# Fitting an antibody Fv to a bacterial response regulatory domain

The binder covered a mostly helical surface of a bacterial response regulatory domain-containing protein. One helix supplied much of the site, with acidic residues at its start, a hydrophobic middle and polar residues at its far end.

Target sequence: MSNIVLLEIEEDIRLAAQIVAKNRGIVLKVYADYADYKNHTAEDDKVCSSDESESRQHNFHYIKKPYTAHQLLELISTLG

Starting Fv: VH: QVQLVQSGGEVKKPGASVKVSCKASGYTSTYIFLSWVRQAPGQGLEWMGWILNVLDFTKYAQKVQGRVSMTIDTHTSTANMELRSLRSDDTAVYYCAKPTLDPESPRGYITLDVWGQGTTVTVSS VL: DVVMTQSPLSLPVTLGQPASISCRSSQSLLDSDGNNYLSWFQQRPGQSPRRLIYKASNRASGVPDRFSGSGSGTDFTLKISRVEAEDVGVYYCMQYLQLPLTFGGGTKVEIK

In silico complex, binder last:
Amino acid sequence: MSNIVLLEIEEDIRLAAQIVAKNRGIVLKVYADYADYKNHTAEDDKVCSSDESESRQHNFHYIKKPYTAHQLLELISTLG
Amino acid sequence: QVQLVQSGGEVKKPGASVKVSCKASGYTSTYIFLSWVRQAPGQGLEWMGWILNVLDFTKYAQKVQGRVSMTIDTHTSTANMELRSLRSDDTAVYYCAKPTLDPESPRGYITLDVWGQGTTVTVSS
Amino acid sequence: DVVMTQSPLSLPVTLGQPASISCRSSQSLLDSDGNNYLSWFQQRPGQSPRRLIYKASNRASGVPDRFSGSGSGTDFTLKISRVEAEDVGVYYCMQYLQLPLTFGGGTKVEIK
């Protein structure tokens, strides 16, 4: 099973993003950055990052801050 | 380490408003997530709500819904809680507190970690 | 709302002796992930609350190992194995399984 992963350096936004996803019945895995994520990778992971440079370097989907709950959920829907 | 420093105590009359400030320091985020909890004299703790100025993620406790406004100024790293139409039973120490995920909790449940020093608000005729 | 009930309301203790504080919830705090979403806080006289325990039994960083939490479902216990003078204060449980966050009424620990 593929996971939906968000890389987000700001802890508060990671917390809120997980709650927003949970309220929609979506499991969202969150990490601060690639360094944290690299030891938890799984085949077929769908990864987005709020850091443009990181997204480009690893070919992750990019979500630009500031973003709304709607924008996050829409991106997650597209990835899944 | 996150530290929360609150504004000084206030005395207000019924019907007035109060604004309590909480300055956060010790982290680099330009986006702040803070909760407010109050404690009436000789009573326990009551959660009032929380605010994050991203993701449309603000929640007020039902008991204060309609009278409370929570805002964040990211330039000063300061959260403000305004309580309007004050009543004598709003007399309390008001705390800001930093919500946190518990380690290894994929379910996103949020406890409270760091607390500010408290702000005493007295509402009296 | 989940109602949290603590006992006793007041707990006089002798220095160096154990103390035990009970917290009961009106609903199970045990989630399908096997965790109980309950925290314990300490409020020393004139101070703000400090988190001691999360997920019922895990000590927060910097909390002495004389503090331990146990319990599951609706019944939880905070224990202090050997009470020290600095442990005087009011102790609160809080459930965070669902909103609103709700606290127990507190247990005042004092030296007799």
């Amino acid at each position: 099973m593929s996971n939906i992963v968000l890389l987000e350096i700001e802890e508060d936004i990671r917390l809120a993003a997980q709650i927003v996803a949970k309220n929609r019945g979506i499991v969202l895995k969150v990490y601060a950055d690639y360094a944290d994520y690299k030891n938890h990778t799984a085949e077929d992971d769908k990864v987005c990052s709020s850091d443009e440079s990181e997204s480009r370097q690893h070919n992750f989907h990019y979500i630009k801050k500031p973003y709304t709950a709607h924008q996050l959920l829409e991106l997650i829907s597209t990835l899944g | 380490q996150v530290q929360l420093v609150q504004s000084g105590g206030e005395v207000k009359k019924p019907g007035a408003s109060v604004k309590v400030s909480c300055k956060a320091s010790g982290y680099t985020s330009t986006y702040i997530f803070l909760s407010w909890v109050r404690q009436a004299p000789g009573q326990g703790l009551e959660w009032m709500g929380w605010i994050l100025n991203v993701l449309d993620f603000t929640k007020y406790a039902q008991k204060v819904q309609g009278r409370v406004s929570m805002t964040i100024d990211t330039h000063t790293s300061t959260a403000n809680m305004e309580l309007r139409s004050l009543r004598s039973d709003d007399t309390a120490v008001y705390y800001c507190a930093k919500p946190t995920l518990d380690p290894e909790s994929p379910r996103g449940y949020i406890t409270l970690d760091v607390w500010g020093q408290g702000t005493t608000v007295t509402v009296s005729s | 709302d989940v109602v949290m009930t603590q006992s006793p309301l007041s707990l006089p203790v002798t220095l160096g002796q154990p103390a035990s504080i009970s917290c009961r919830s009106s609903q199970s705090l045990l989630d399908s992930d096997g965790n109980n979403y309950l925290s314990w806080f300490q409020q020393r006289p004139g101070q703000s609350p400090r988190r001691l325990i999360y997920k019922a039994s895990n000590r927060a960083s910097g909390v002495p190992d004389r503090f331990s939490g146990s319990g599951s479902g609706t019944d939880f216990t905070l224990k202090i194995s050997r009470v020290e003078a600095e442990d005087v204060g009011v102790y609160y449980c809080m459930q965070y399984l669902q909103l609103p966050l709700t606290f127990g009424g507190g247990t005042k620990v004092e030296i007799k």

Numbering runs sequentially along each chain. Binder residues are labelled heavy or light, and unlabelled residues belong to the target. All structures and outcomes here came from computation, and no affinity was measured.

In the starting model, heavy F33 and heavy K98 engaged D12, while heavy L55, heavy F57, heavy L101 and heavy I110 covered the stretch from L15 to I19. Each variant was compared with its parent, the best design up to that point.

## The heavy loops along the helix

The first variant combined three heavy mutations: L to K at position 52, D to V at position 56 and F to D at position 57. Predicted affinity fell sharply. In the parent, heavy L52 lay against D12, heavy F57 covered A16 and I19, and heavy D56 grazed T68 and A69. The variant could not be placed reliably, so its contacts were unknown. Exchanging two hydrophobic contact residues for charged ones was a plausible cause.

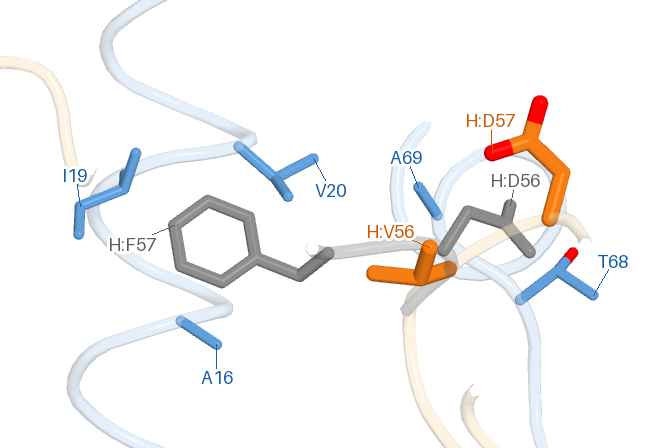
Heavy D to V at position 56 and F to D at position 57 are shown near A16, I19, T68 and A69, with old side chains gray, new ones orange and target residues blue. Each close-up shows one of several predicted models, with close polar atoms joined by dashes; the discussion ignores those that don't recur across predictions.

Heavy T to V at position 100 was predicted to be harmless, though no improvement. Threonine had only brushed E11 and L15, and valine brushed L15 alone, so there was probably little to gain or lose. A backbone hydrogen bond appeared between heavy L55 and A69, but the starting design remained the parent.

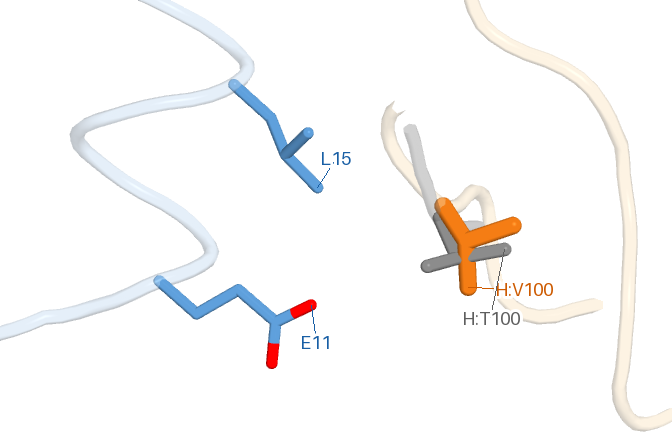
Heavy T to V at position 100 is shown beside E11 and L15.

Next came heavy F to N at position 33 with heavy Y to K at position 109. The pair was predicted to stabilize the complex greatly and was carried forward. Heavy F33 had contacted D12 and L15 and made a backbone hydrogen bond to D12. The asparagine still touched L15 and bonded to the backbone of D12. Heavy K109 gave up the tyrosine's hydrogen bond to K22 and put a like charge beside it, which would normally be unfavorable.

The pose also shifted: heavy L52 moved from D12 onto A16 and I19, heavy L55 traded L72 for T68, and heavy S29 lost its bond to E10. A better hydrophobic match for heavy L52 may have contributed, but neither mutation was tested alone.

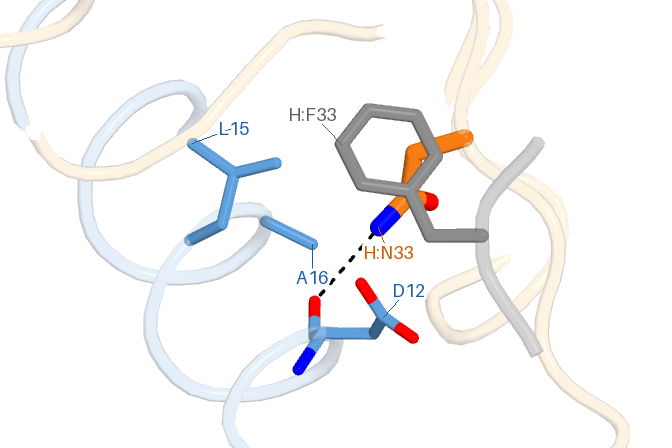
Heavy F to N at position 33 is shown with D12, L15 and A16.

## CDR-H3 and the stretch from R14 to K22

Three heavy mutations followed: L to Y at position 101, S to A at position 105 and P to T at position 106. Together they were predicted to be very harmful. Heavy L101 had rested on R14, L15 and Q18, whereas the tyrosine, in a shifted pose, hardly reached E10. Heavy W50 also left I19. The other two positions had no lasting target contact before or after, although replacing a proline can alter a loop's shape from a distance.

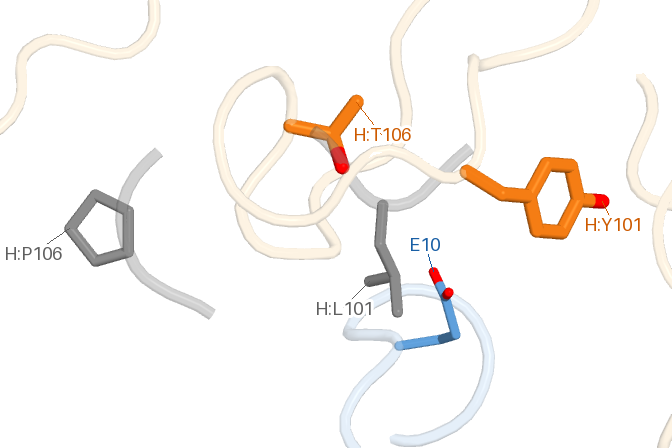
Heavy L to Y at position 101 and P to T at position 106 are shown with E10, the old binder overlaid on the new pose.

Heavy I to L at position 110, on its own, made predicted affinity drop steeply. The isoleucine had nestled among L15, Q18, I19 and K22, and the leucine variant yielded no dependable pose. These side chains have the same size and differ in branching, which suggested that this spot was sensitive to shape.

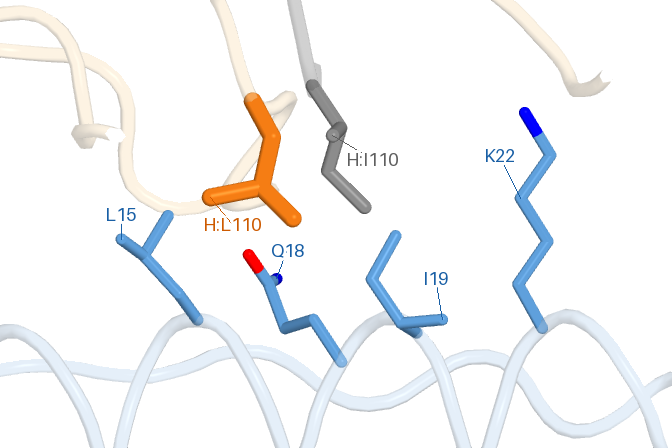
Heavy I to L at position 110 is shown among L15, Q18, I19 and K22.

Heavy K to N at position 109, paired with light L to T at position 97, left predicted affinity about unchanged and was not kept. The asparagine replaced the like-charge pairing with a hydrogen bond and packing against K22, while neither residue at light position 97 held a steady contact. Heavy G108 lost its backbone bond to K22, and heavy R107 gained one to Q18. Either these changes offset each other or the neighboring lysines had cost little.

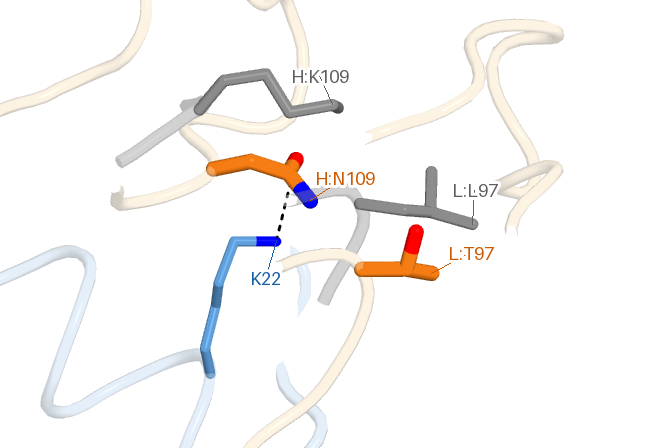
Heavy K to N at position 109 and light L to T at position 97 are shown with K22.

## CDR-H2 and CDR-L3 at the hydrophobic patch

Heavy L to D at position 55 with heavy T to S at position 100 was predicted to destabilize the complex severely. Heavy L55 had bridged A16 and A17 on the helix and the neighboring Y67, T68 and A69. Aspartate touched V20 and A69 and hydrogen bonded to T68 and the backbones of A69 and H70, while heavy F57 slipped off V20 and A69. The serine, like the threonine, only grazed E11 and L15. The new polar bonds probably could not repay the lost packing and the cost of stripping water from a carboxylate.

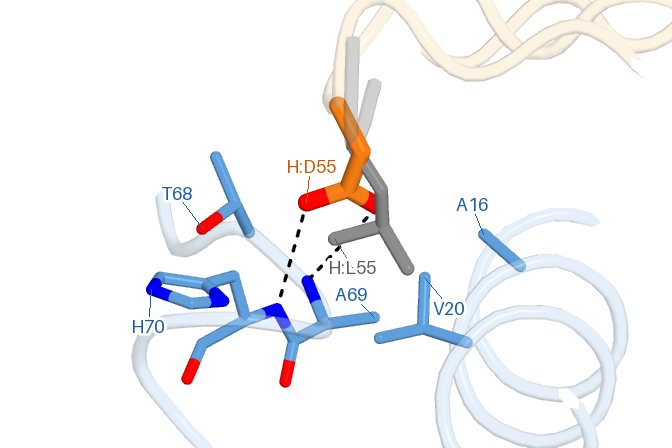
Heavy L to D at position 55 is shown near A16, V20, T68, A69 and H70, the old binder overlaid on the new pose.

Light L to E at position 99 was expected to hurt. The leucine had leaned on I19 and K22, which glutamate scarcely reached. Heavy L101 and heavy I110 also lost contact with Q18, although CDR-H3 gained bonds to E11 and V30. In this parent, glutamate apparently surrendered packing without finding a polar partner.

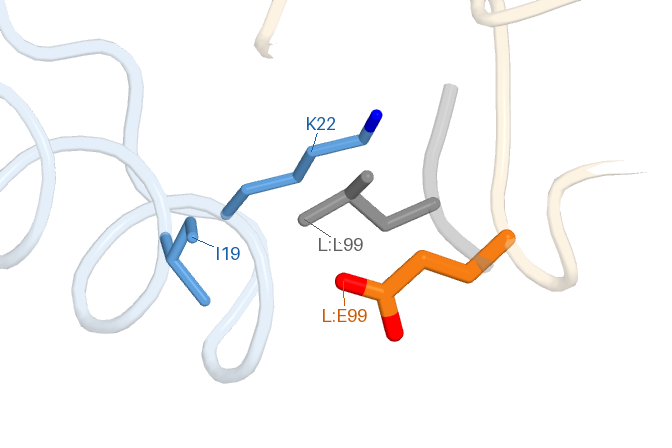
Light L to E at position 99 is shown beside I19 and K22.

## The acidic start of the helix

With heavy I to R at position 32, predicted affinity increased, and this variant became the parent. The isoleucine had made no steady contact, whereas arginine formed salt bridges with both E10 and D12. A long, positive side chain suited this acidic cluster, and the gain seemed to outweigh the loss of packing by heavy Y31 on I13 and heavy N33 on L15.

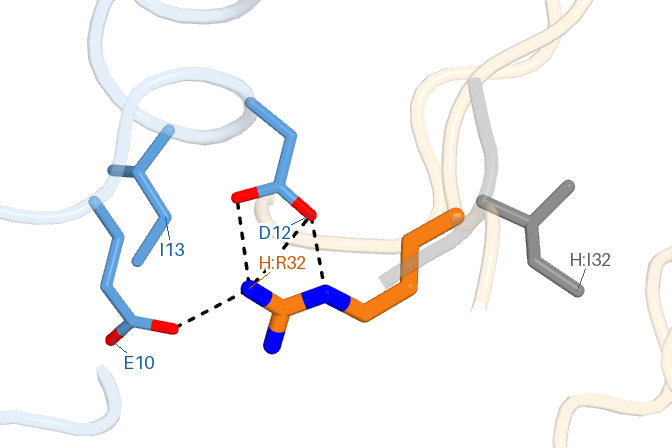
Heavy I to R at position 32 is shown with E10, D12 and I13.

The heavy trio of L to Y at position 101, S to A at position 105 and P to T at position 106 was then applied to this parent. Predicted affinity again fell a long way. The pose shifted, the leucine's contacts with R14, L15 and Q18 gave way to a glancing touch on E10, and the other two positions stayed off the target. Heavy R32 also lost its salt bridge to D12.

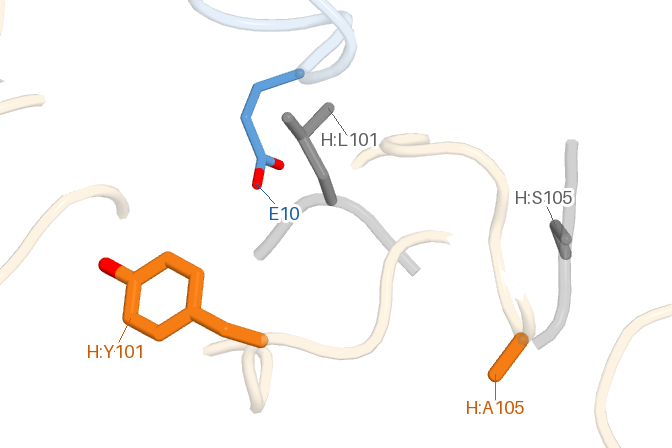
Heavy L to Y at position 101 and S to A at position 105 are shown with E10, the old binder overlaid on the new pose.

## The contacts around D12 and A69

Heavy R to Y at position 32, N to V at position 33 and L to Y at position 55 were together predicted to be strongly harmful. The arginine's salt bridges vanished, and valine touched L15 in place of the asparagine's bond to the D12 backbone. Heavy Y55 actually widened its packing to V20 and L72 and hydrogen bonded to Y67, though without the backbone bond to A69. Heavy K98 picked up a salt bridge to D12. These additions apparently did not make up for the losses.

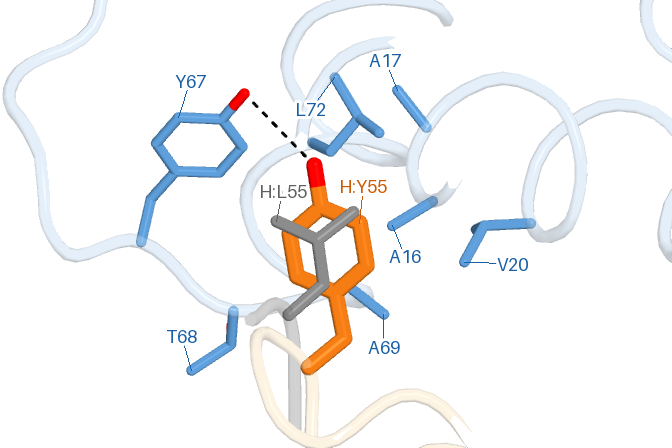
Heavy L to Y at position 55 is shown among A16, A17, V20, Y67, T68, A69 and L72.

Another variant combined heavy F to L at position 57, heavy T to R at position 100 and light L to F at position 99. It was expected to hurt badly. Heavy F57 had covered V20, N23 and A69, light L99 had met I19 and K22, and heavy T100 had skimmed E11 and L15. No trustworthy pose emerged, so the contacts could not show which mutation was responsible.

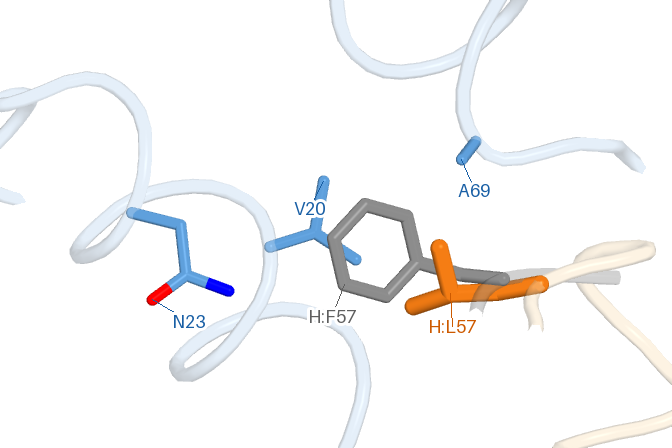
Heavy F to L at position 57 is shown near V20, N23 and A69.

Heavy R to Y at position 32, L to G at position 55 and T to S at position 100 brought a large decrease in predicted affinity. The model found no convincing placement. The mutations removed both the charge that paired with E10 and D12 and the side chain that filled the space between A16 and Y67. Either loss probably mattered more than the change at the marginal heavy position 100.

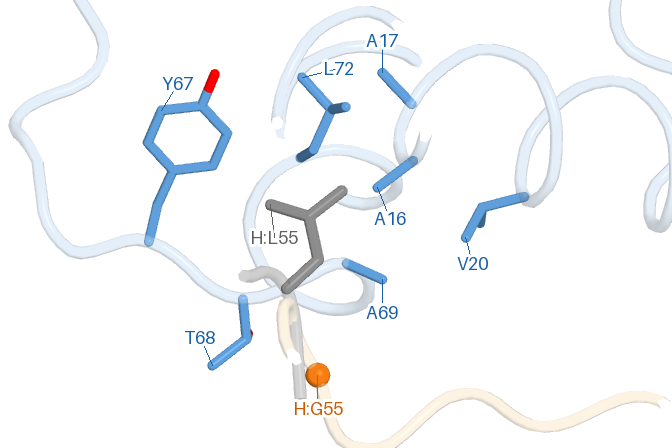
Heavy L to G at position 55 is shown with A16, A17, Y67, T68 and A69.

Heavy R to N at position 32 with heavy L to N at position 55 was predicted to destabilize the complex markedly. Its pose was also uncertain. Asparagine is too short and lacks the charge to reproduce the arginine's salt bridges, and its amide is a poor substitute for leucine in a nonpolar pocket. The two effects could not be separated.

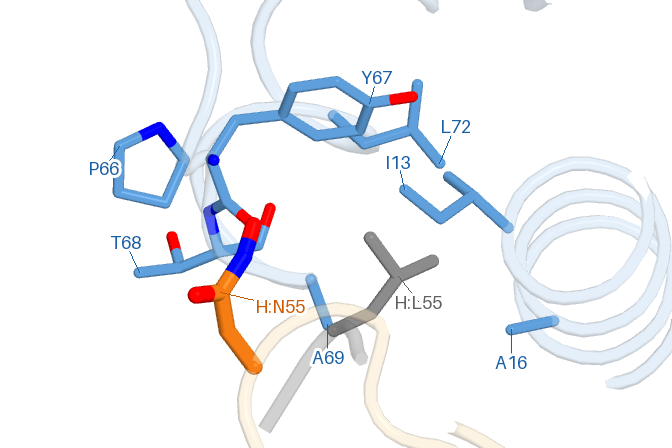
Heavy L to N at position 55 is shown near I13, A16, Y67, T68 and A69.

## The helix face from E11 to N23

Heavy L to M at position 34, heavy L to Y at position 101 and light L to E at position 99 came next. Predicted affinity rose, and all three were carried forward. Heavy Y101 lay along E11, L15 and Q18 and hydrogen bonded to Q18 and the L15 backbone, which a leucine side chain could not do. Light E99 exchanged packing on I19 and K22 for a bond to N23. Heavy position 34 had no steady contact either way. Elsewhere, heavy R107, heavy G108 and light L97 gained bonds to V30, Q18 and K22, respectively.

Context evidently mattered. The glutamate alone had been predicted to be harmful in an earlier parent, as had the tyrosine when heavy positions 105 and 106 changed with it. Here both found partners, though no single mutation could be credited.

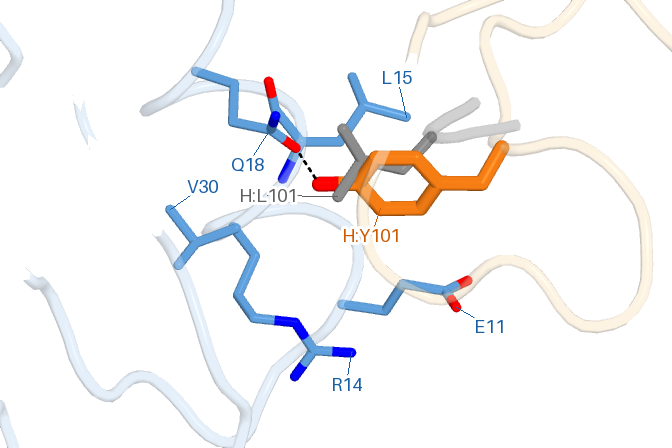
Heavy L to Y at position 101 is shown with E11, R14, L15, Q18 and V30.

Heavy V to K at position 54 lowered predicted affinity. Valine had sat against D12 and I13. Lysine kept only I13 and formed no salt bridge despite the nearby acids, and heavy G108 lost its bond to Q18. A positive charge near this cluster seemed to need the geometry to pair with it.

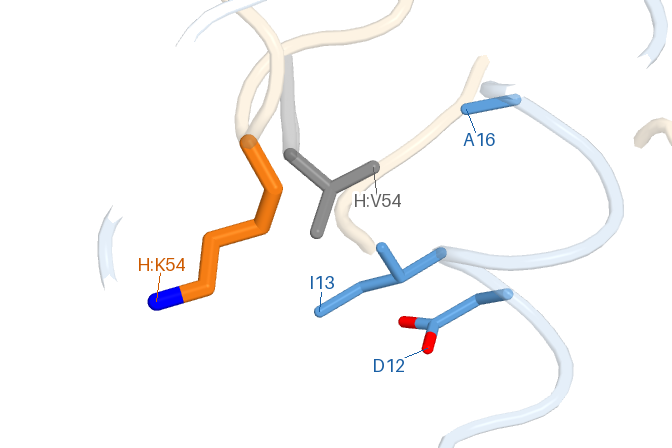
Heavy V to K at position 54 is shown beside D12, I13 and A16.

Heavy Y to A at position 101 was predicted to be highly harmful. Alanine retained contact with L15 but lost E11, Q18 and both hydrogen bonds. This single mutation supported an important role for the tyrosine in this parent, without distinguishing its ring from its hydroxyl.

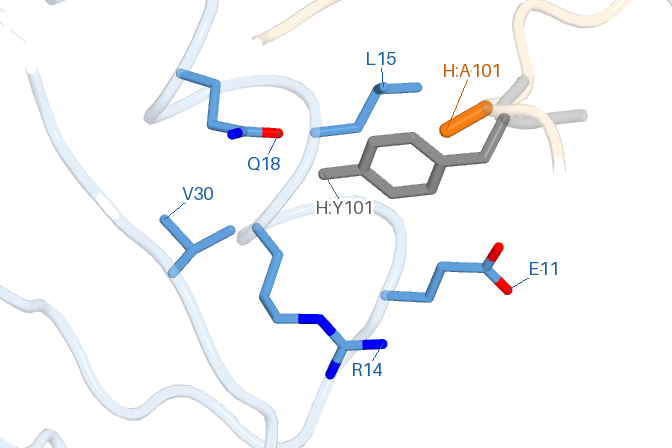
Heavy Y to A at position 101 is shown with E11, R14, L15, Q18 and V30.

## The interface as a whole

The best design carried heavy R32, N33, M34, Y101 and K109, together with light E99. Its predicted affinity was far above that of the starting Fv, and its interface was modelled with confidence.

Final Fv: VH: QVQLVQSGGEVKKPGASVKVSCKASGYTSTYRNMSWVRQAPGQGLEWMGWILNVLDFTKYAQKVQGRVSMTIDTHTSTANMELRSLRSDDTAVYYCAKPTYDPESPRGKITLDVWGQGTTVTVSS VL: DVVMTQSPLSLPVTLGQPASISCRSSQSLLDSDGNNYLSWFQQRPGQSPRRLIYKASNRASGVPDRFSGSGSGTDFTLKISRVEAEDVGVYYCMQYLQEPLTFGGGTKVEIK

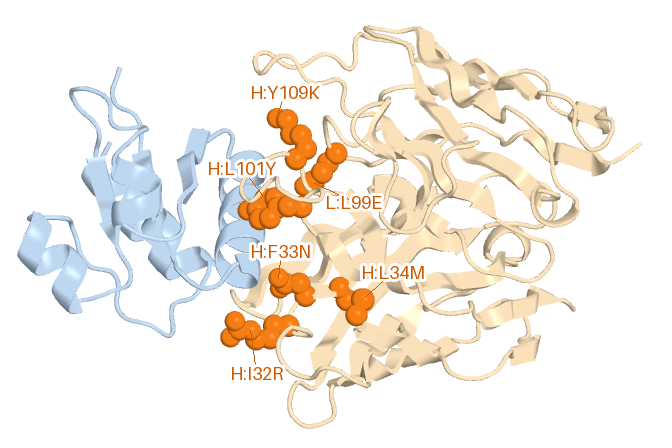
The final complex is shown with the target pale blue, the binder pale orange and the side chains that differ from the start as orange spheres.

The predictions favored a binder that followed the chemistry of the helix. At the acidic end, that meant arginine at heavy position 32 reaching E10 and D12, accompanied by heavy N33 on the D12 backbone. Along the hydrophobic face, they favored valine at heavy 54, leucines at heavy 52 and 55, phenylalanine at heavy 57 and specifically isoleucine at heavy 110, although the evidence for 52, 55 and 57 came only from combined mutations. Heavy position 101 called for a large side chain across L15 and Q18, with tyrosine adding hydrogen bonds when the pose allowed. At the polar end, heavy position 109 accepted lysine or asparagine, and light E99 was favored only in a combination where it reached N23.

The predictions argued against putting charges into the hydrophobic CDR-H2 contacts, shrinking heavy position 101, or changing heavy S105 and heavy P106 along with it. Extra hydrogen bonds alone were a poor guide to predicted affinity when existing packing or salt bridges were lost to make them.